# Substitutions in a minibinder against a Streptomyces DNA-binding protein

The starting design was a 76-residue minibinder: QEEEEEEGLEIESAPTFARYLRYLLSLIRRAARRGGSGASRRLIRRLLNIIRRSMRNFNRWRRRQAAAAAAEEEEQ

Its target was a Streptomyces DNA-binding protein, or possibly one domain of it: MTNSDASAHVGVTEIGEMLGVSRQRANVLVARRDFPPFLARTKAGRVWERAVVEEWEKGWDRTNVGGRPPRSAPQQ

A model of the two together, with the target as the first chain:
Amino acid sequence: MTNSDASAHVGVTEIGEMLGVSRQRANVLVARRDFPPFLARTKAGRVWERAVVEEWEKGWDRTNVGGRPPRSAPQQ
Amino acid sequence: QEEEEEEGLEIESAPTFARYLRYLLSLIRRAARRGGSGASRRLIRRLLNIIRRSMRNFNRWRRRQAAAAAAEEEEQ
Repeated sequence: MTNSDASAHVGVTEIGEMLGVSRQRANVLVARRDFPPFLARTKAGRVWERAVVEEWEKGWDRTNVGGRPPRSAPQQ
Repeated sequence: QEEEEEEGLEIESAPTFARYLRYLLSLIRRAARRGGSGASRRLIRRLLNIIRRSMRNFNRWRRRQAAAAAAEEEEQ
């Protein structure tokens, strides 16, 4: 949308846009323990550094959230 | 001259900021371990610039906390 210059700081709405998910889904993702910590707050809420979220996105597995580890699981 | 940064990025607490810095440093360590690719070097440089800026903001915040505490004592 409007501000097309890449903002260095992103909130949950921008994170949803970056990741291609709804705002509600973005709220779930930012609450995960593996998600990067936020930097600060504004009136609109928590903000993160865009570069940090982009780096997290490289490792985010959006296709296999079924709760089973890869083939190298267990066990015996 | 500036951007939305001046609109009130408020650091939540010193421990929260320390966690944020620790995460950025871990990203730098991982990028450094991948070796000297151009992408890794660019990421490290960007993360270092983010750290410098974040430290300046943190030091400003610390000074504001100290000034507010001193003003409160004089009010009483």

All structures and outcomes here came from computation, and none from an assay.

A binder loop lay along a target loop. Binder Leu9 rested against target His9 and Ala40, binder Glu10 made a backbone-to-backbone hydrogen bond with target Arg41, and binder Glu12 touched target Phe38 while forming a salt bridge to that same arginine.

The binder's second helix set Thr16 against target Phe38, Arg19 against target Pro37, Tyr20 against target Leu39 and Glu49, and Tyr23 against target Pro36, Pro37 and Val52. Its Leu24 and Leu27 met Val52 and Glu55, respectively, on a target helix. From the binder's third helix, Leu43, Arg46 and Ile50 reached target Glu55, Ala51 and Glu49, in that order.

Each mutant was compared with the parent sequence, meaning the best design up to that point.

1. According to the model, E72M likely had no effect on binding. Neither glutamate nor methionine held a lasting target contact from this position, far along the binder's third helix. The parent sequence was kept.

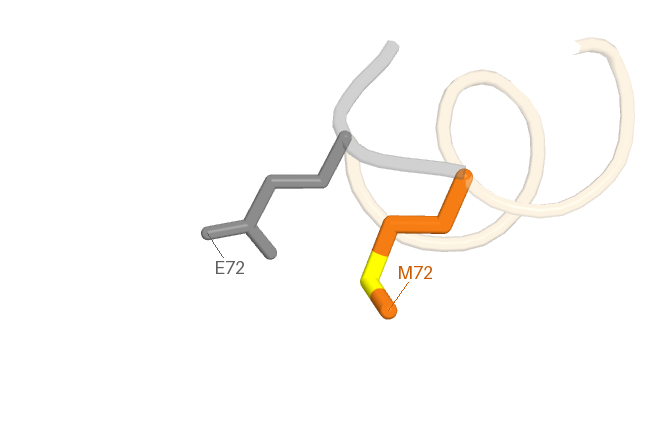
Binder substitution E72M is shown with the old side chain gray and the new one orange; target residues, blue in close-ups, are too distant to appear. Each close-up shows one of several predicted models, with close polar atoms joined by dashes; only those that persist from model to model count as bonds in the text.

2. The L43R+S54R change was predicted to hurt binding and was dropped. Binder Arg43 added a salt bridge to target Glu55, which the leucine had simply leaned on, but also brought positive charge near target Lys58. Binder Ser54 had only grazed the target, whereas Arg54 hydrogen-bonded to target His9, touched target Leu39 and paired with target Glu49. Repulsion, or the cost of stripping water from charged groups, may have outweighed the new bonds.

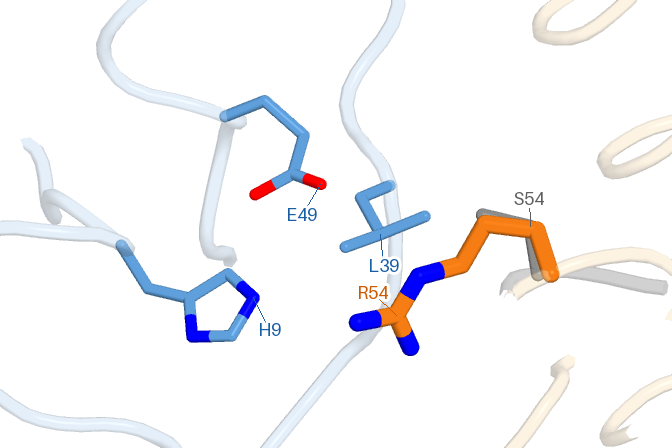
Binder substitution S54R is shown with target His9, Leu39 and Glu49.

3. With T16N+Y20F in the sequence, predicted affinity was higher. Binder Asn16 kept threonine's contact with target Phe38 and added a hydrogen bond to its backbone, a natural role for a side-chain amide. Binder Phe20 lay against target Leu39 and Glu49, as tyrosine had. The new bond was a plausible cause, although this mutant alone could not separate the substitutions. Both entered the parent sequence.

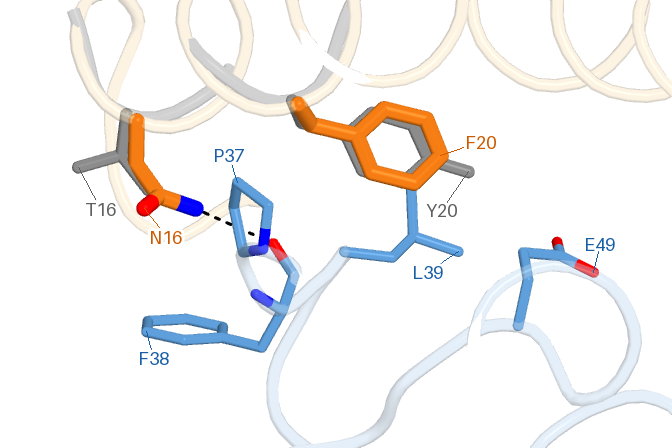
Binder substitutions T16N+Y20F are shown with target Pro37, Phe38, Leu39 and Glu49.

4. The model indicated that F20R likely diminished binding greatly. Binder Arg20 touched target Pro37 and Leu39 and replaced the ring's packing against target Glu49 with a salt bridge. Elsewhere, binder Glu10 lost its backbone bond to target Arg41, binder Leu24 left target Val52, and binder Glu6 approached the like-charged target Glu49. These shifts suggested that the aromatic ring helped seat the whole interface. Phe20 stayed.

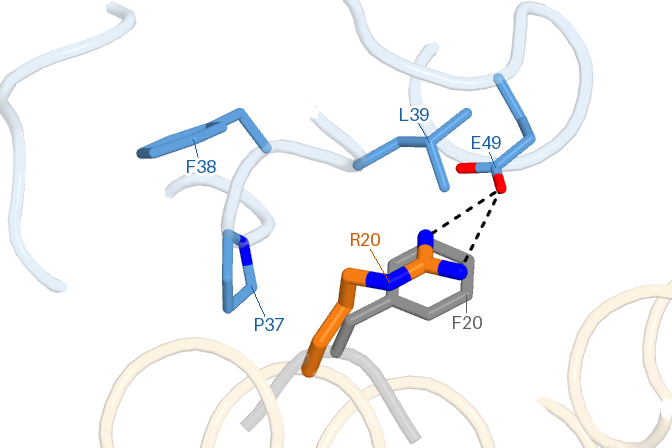
Binder substitution F20R is shown with target Pro37, Phe38, Leu39 and Glu49.

5. The L24I+L27Q change hurt modelled binding. Binder Ile24 still reached target Val52, but binder Gln27 gave up leucine's contact with target Glu55. Leucine can cover the carbon stem of a glutamate, so losing that cover may have mattered, as may isoleucine's different shape. Both leucines were retained.

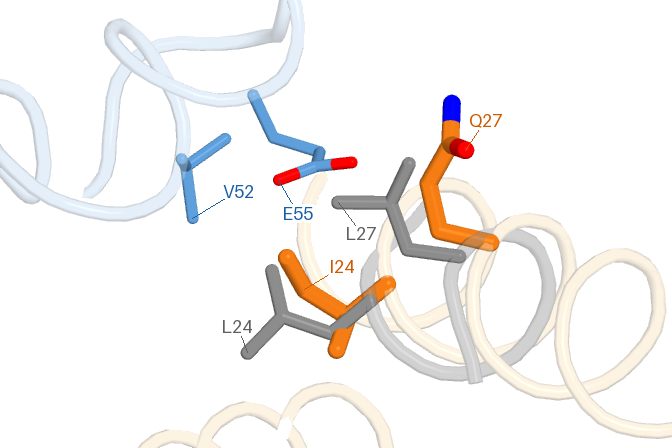
Binder substitutions L24I+L27Q are shown with target Val52 and Glu55.

6. Once N16W+S54F was introduced, expected affinity was far lower. The binder could not be placed reliably, so its new contacts were unknown. Tryptophan lacked the amide that binder Asn16 had offered the backbone of target Phe38, and either large ring may have caused crowding, including the one replacing binder Ser54 beside target Leu39. Neither was kept.

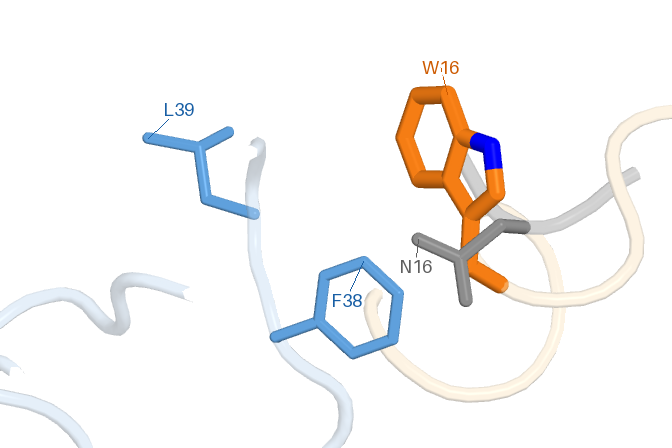
Binder substitution N16W, overlaid on the earlier design's pose, is shown with target Phe38 and Leu39.

7. By the model's account, E12D+L43G likely weakened binding sharply. The shorter binder Asp12 kept the contact with target Phe38 and the salt bridge to target Arg41, but no longer packed against that arginine. Binder Gly43 lost the contact with target Glu55, and glycine may also have loosened the third helix. Either substitution could have been responsible, and both were discarded.

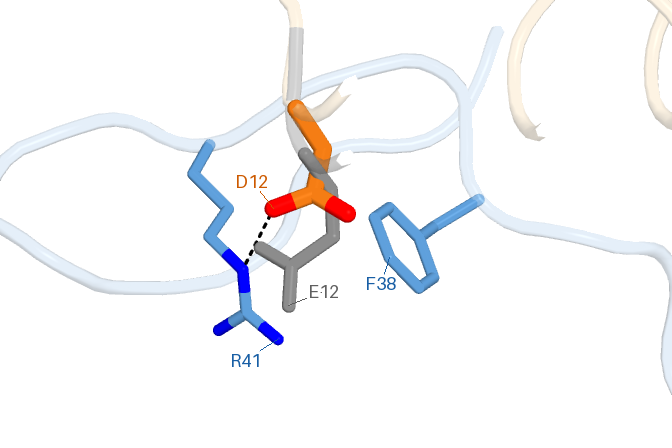
Binder substitution E12D is shown with target Phe38 and Arg41.

8. The E10L change badly hurt predicted binding. Binder Leu10 only brushed target Ala40 and Arg41, the backbone bond to Arg41 disappeared, and binder Leu9 slipped off Ala40. Leucine has the same backbone groups as glutamate, so the effect was probably indirect, perhaps through a change in the loop's shape. Glu10 remained.

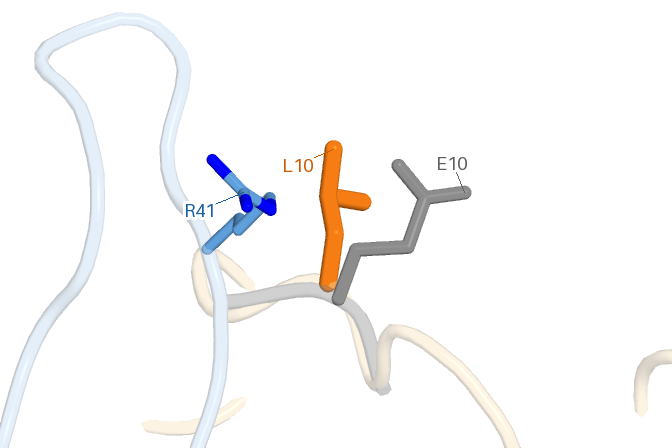
Binder substitution E10L is shown with target Arg41.

9. With Q1S in place, computed affinity was higher. Neither glutamine nor serine at the binder's amino terminus engaged the target consistently, so the contacts did not explain the gain. Ser1 joined the parent sequence.

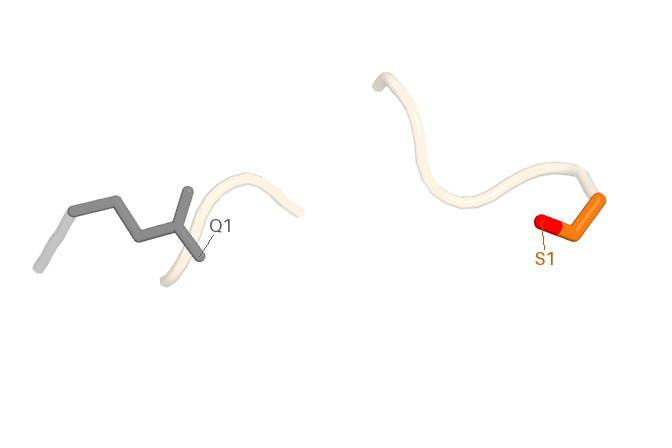
Binder substitution Q1S is shown with the old binder overlaid on the new pose and no target residue near enough to draw.

10. From what the model said, E5D+L9K likely diminished binding a great deal. Binder Leu9 had nestled against target His9, Leu39 and Ala40, whereas Lys9 merely skimmed target Thr42. Binder Asp5 lost glutamate's faint contact with target His9. A charged lysine probably suited the largely nonpolar patch poorly, though its effect was not isolated. The parent sequence stood.

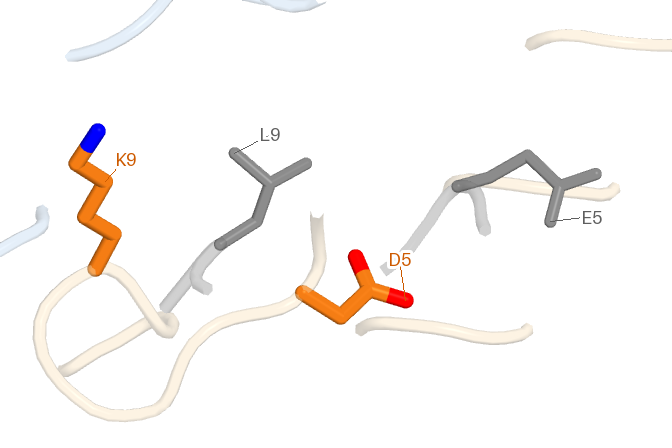
Binder substitutions E5D+L9K are shown with the old binder overlaid on the new pose and no target residue near enough to draw.

11. The E7S+Y23A change was predicted to hurt binding severely and was set aside. No dependable bound arrangement emerged. Binder Glu7 had scarcely reached target His9, while binder Tyr23 had covered target Pro36, Pro37 and Val52. Aromatic rings stack well on prolines, making the missing ring the likelier, though unproven, cause.

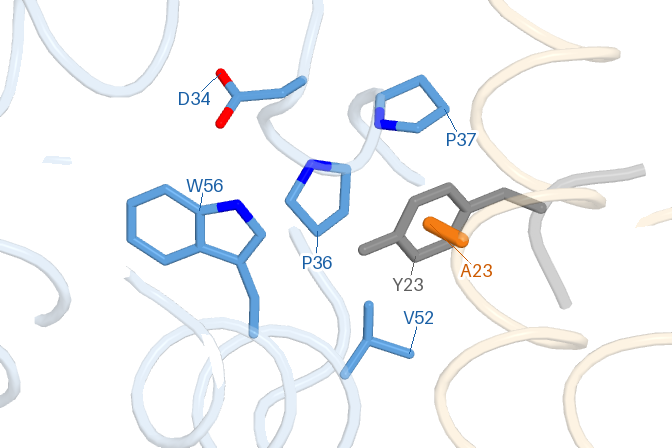
Binder substitution Y23A is shown with target Asp34, Pro36, Pro37, Val52 and Trp56.

12. Once L9F+E12K was in the sequence, predicted affinity was much lower. Binder Phe9 held on to target Ala40 but traded target His9 and Leu39 for Thr42. Binder Lys12 lost the contact with target Phe38 and put a positive charge beside target Arg41, where the salt bridge had been. Repulsion was a reasonable explanation, although the bulkier ring may have contributed. Neither substitution was retained.

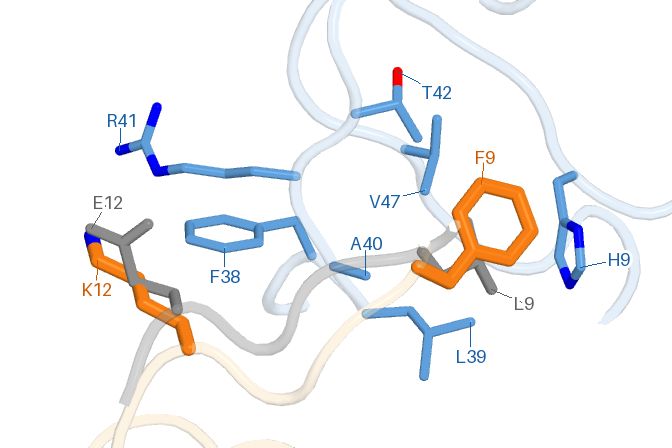
Binder substitutions L9F+E12K are shown with target residues including His9, Phe38, Leu39, Ala40, Arg41 and Thr42.

13. According to the model, R46L+N57Y likely enhanced binding. Binder Leu46 gave up arginine's salt bridge to target Glu54 but stayed against target Ala51, a suitable nonpolar partner. Binder Asn57 had made no lasting contact, whereas Tyr57 reached target His9 and Leu39. The ring may have usefully widened the interface, but the gain could be assigned only to the pair. Both were carried into the parent sequence.

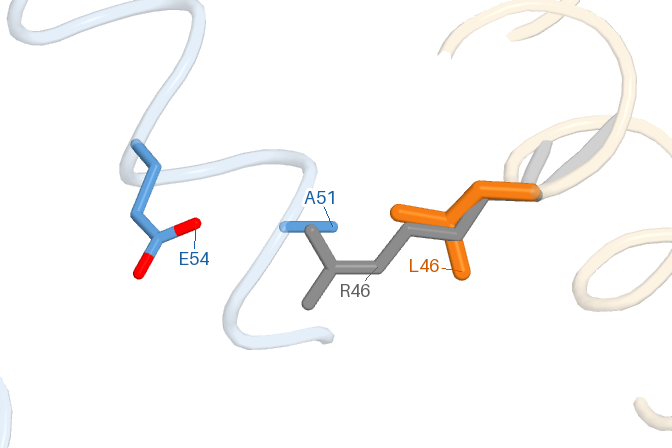
Binder substitution R46L is shown with target Ala51 and Glu54.

14. The L43A+S54R change greatly hurt computed binding and was dropped. The binder's placement was too uncertain to read contacts from. Alanine may have been too short to replace binder Leu43 against target Glu55, and binder Arg54 may have crowded target Leu39 and Glu49. Both positions had also changed together in mutant 2, so their effects remained entangled.

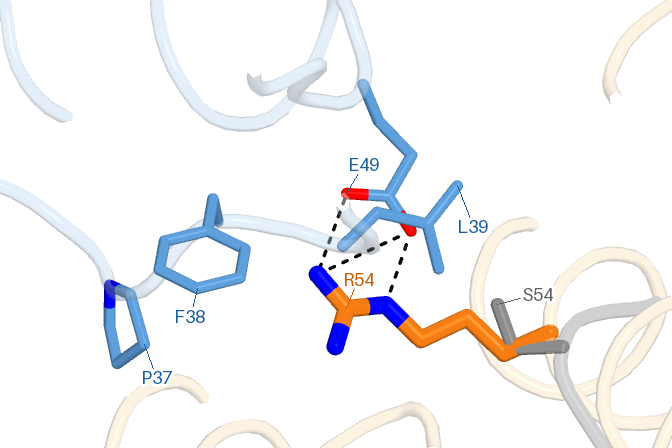
Binder substitution S54R is shown with target Pro37, Phe38, Leu39 and Glu49.

15. With F20Y in the sequence, expected affinity was essentially unchanged. Binder Tyr20 still lay against target Pro37 and Leu39, though no longer against target Glu49. Since this reversed half of mutant 3 at no clear cost, T16N had probably supplied that earlier gain. The parent sequence kept Phe20.

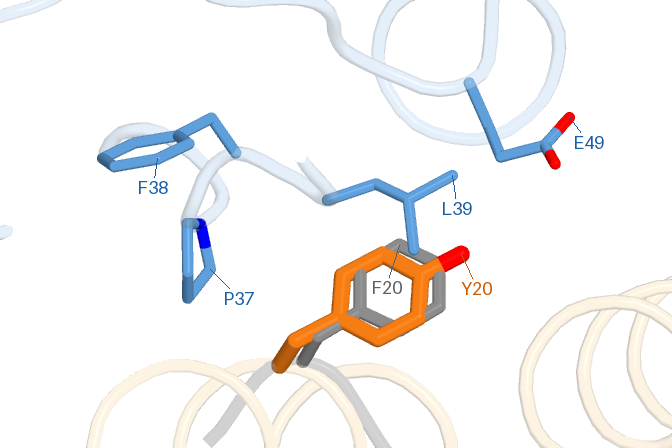
Binder substitution F20Y is shown with target Pro37, Phe38, Leu39 and Glu49.

16. The model suggested that I11F likely left binding as it was. Binder Phe11 settled onto target Leu39 and Ala40, which isoleucine had only grazed, but binder Tyr57 lost its own contact with Leu39. The gain and loss may have cancelled. Ile11 stayed.

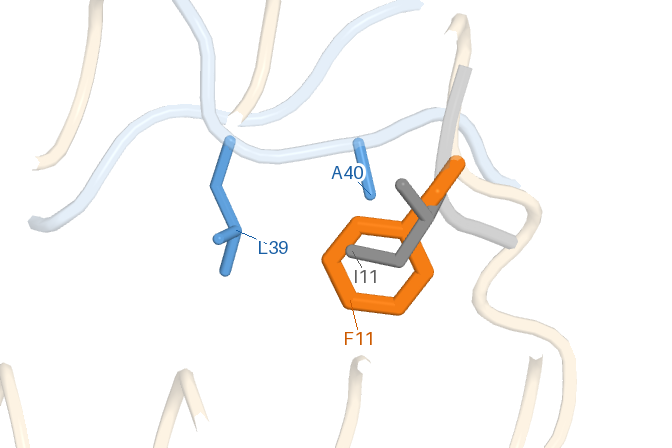
Binder substitution I11F is shown with target Leu39 and Ala40.

17. The E7H change was about neutral for predicted binding and was not adopted. Glu7, in the binder's first helix, had no persistent target contact in this parent sequence, and His7 only just reached target Lys43. The position seemed too peripheral for this exchange to matter.

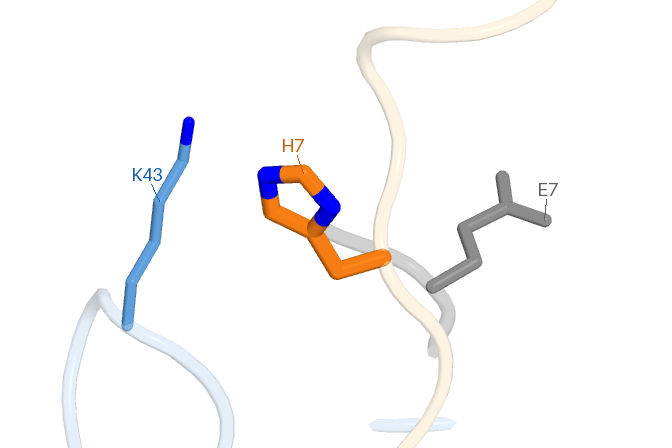
Binder substitution E7H is shown with target Lys43, the old binder overlaid on the new pose.

18. Once Y23W+L24K was introduced, modelled affinity was far lower. No trustworthy complex was obtained. Binder Tyr23 and Leu24 had both rested on target Val52, with the tyrosine also covering target Pro36 and Pro37. Tryptophan may have been too large for this nonpolar patch, or lysine too costly to bury there. The parent sequence was kept.

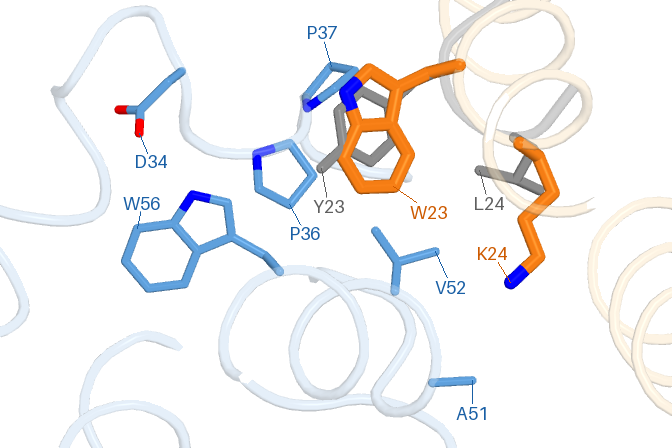
Binder substitutions Y23W+L24K are shown with target Asp34, Pro36, Pro37, Ala51, Val52 and Trp56.

19. From what the model said, R53K likely had no real effect on binding. Binder Arg53 had formed a salt bridge with target Glu49, whereas Lys53 made only glancing contact with target His9 and Glu49. The bridge apparently contributed little, as is common for ion pairs that compete with water. Arg53 was retained.

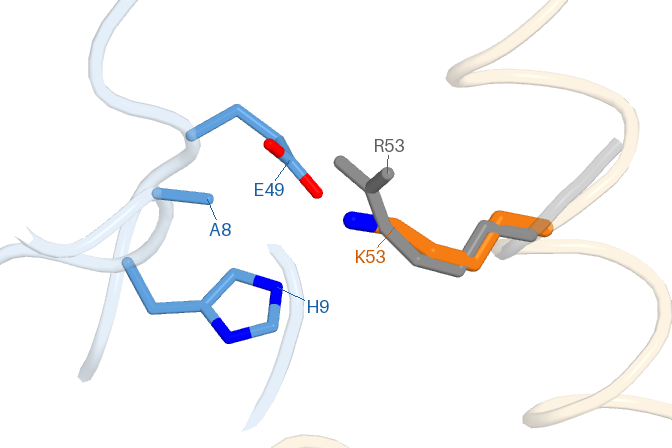
Binder substitution R53K is shown with target Ala8, His9 and Glu49.

The best design overall carried Q1S+T16N+Y20F+R46L+N57Y. It was predicted to bind far better than the starting design, and its interface was modelled with confidence.

Its sequence was: SEEEEEEGLEIESAPNFARFLRYLLSLIRRAARRGGSGASRRLIRLLLNIIRRSMRYFNRWRRRQAAAAAAEEEEQ

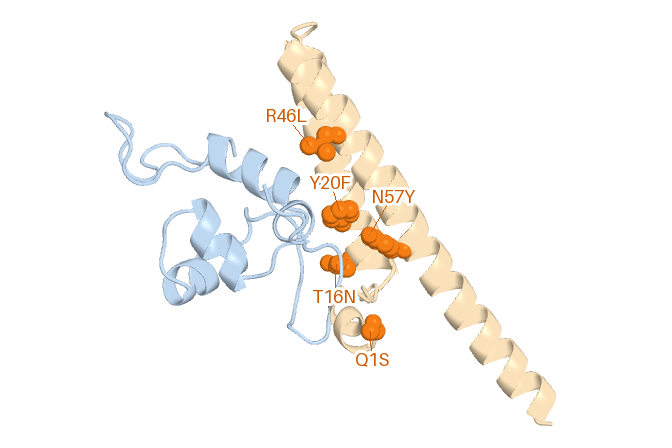
The whole final complex is shown with the target pale blue, the binder pale orange and the side chains that differ from the start as orange spheres.

Taken together, the predictions favored a binder that covered the target's nonpolar Pro36, Pro37, Leu39 and Val52 while hydrogen-bonding to the backbone of its loop. On the binder's second helix, that meant asparagine at position 16 and an aromatic ring at 20, where phenylalanine and tyrosine served about equally. Tyr23, Leu24 and Leu27 completed that face, although each was changed only as part of a pair.

In the binder's loop, the predictions favored Glu10, with its backbone bond to target Arg41, and, on paired evidence, leucine at 9 and glutamate at 12. On its third helix, again judging from pairs, they favored leucines at 43 and 46, a small serine at 54, and tyrosine at 57 reaching target His9 and Leu39.

The predictions argued against positive charge in place of the binder's nonpolar contacts at 9, 20, 24 and 43, or at 12 facing target Arg41, though only position 20 was tested alone in this way. Mutants that shrank binder positions 23 or 43, or put bulky side chains at 16 or 54, also fared poorly. New salt bridges to the target's glutamates did not rescue the mutants that made them, which suggested that close packing and backbone hydrogen bonds deserved priority on this surface.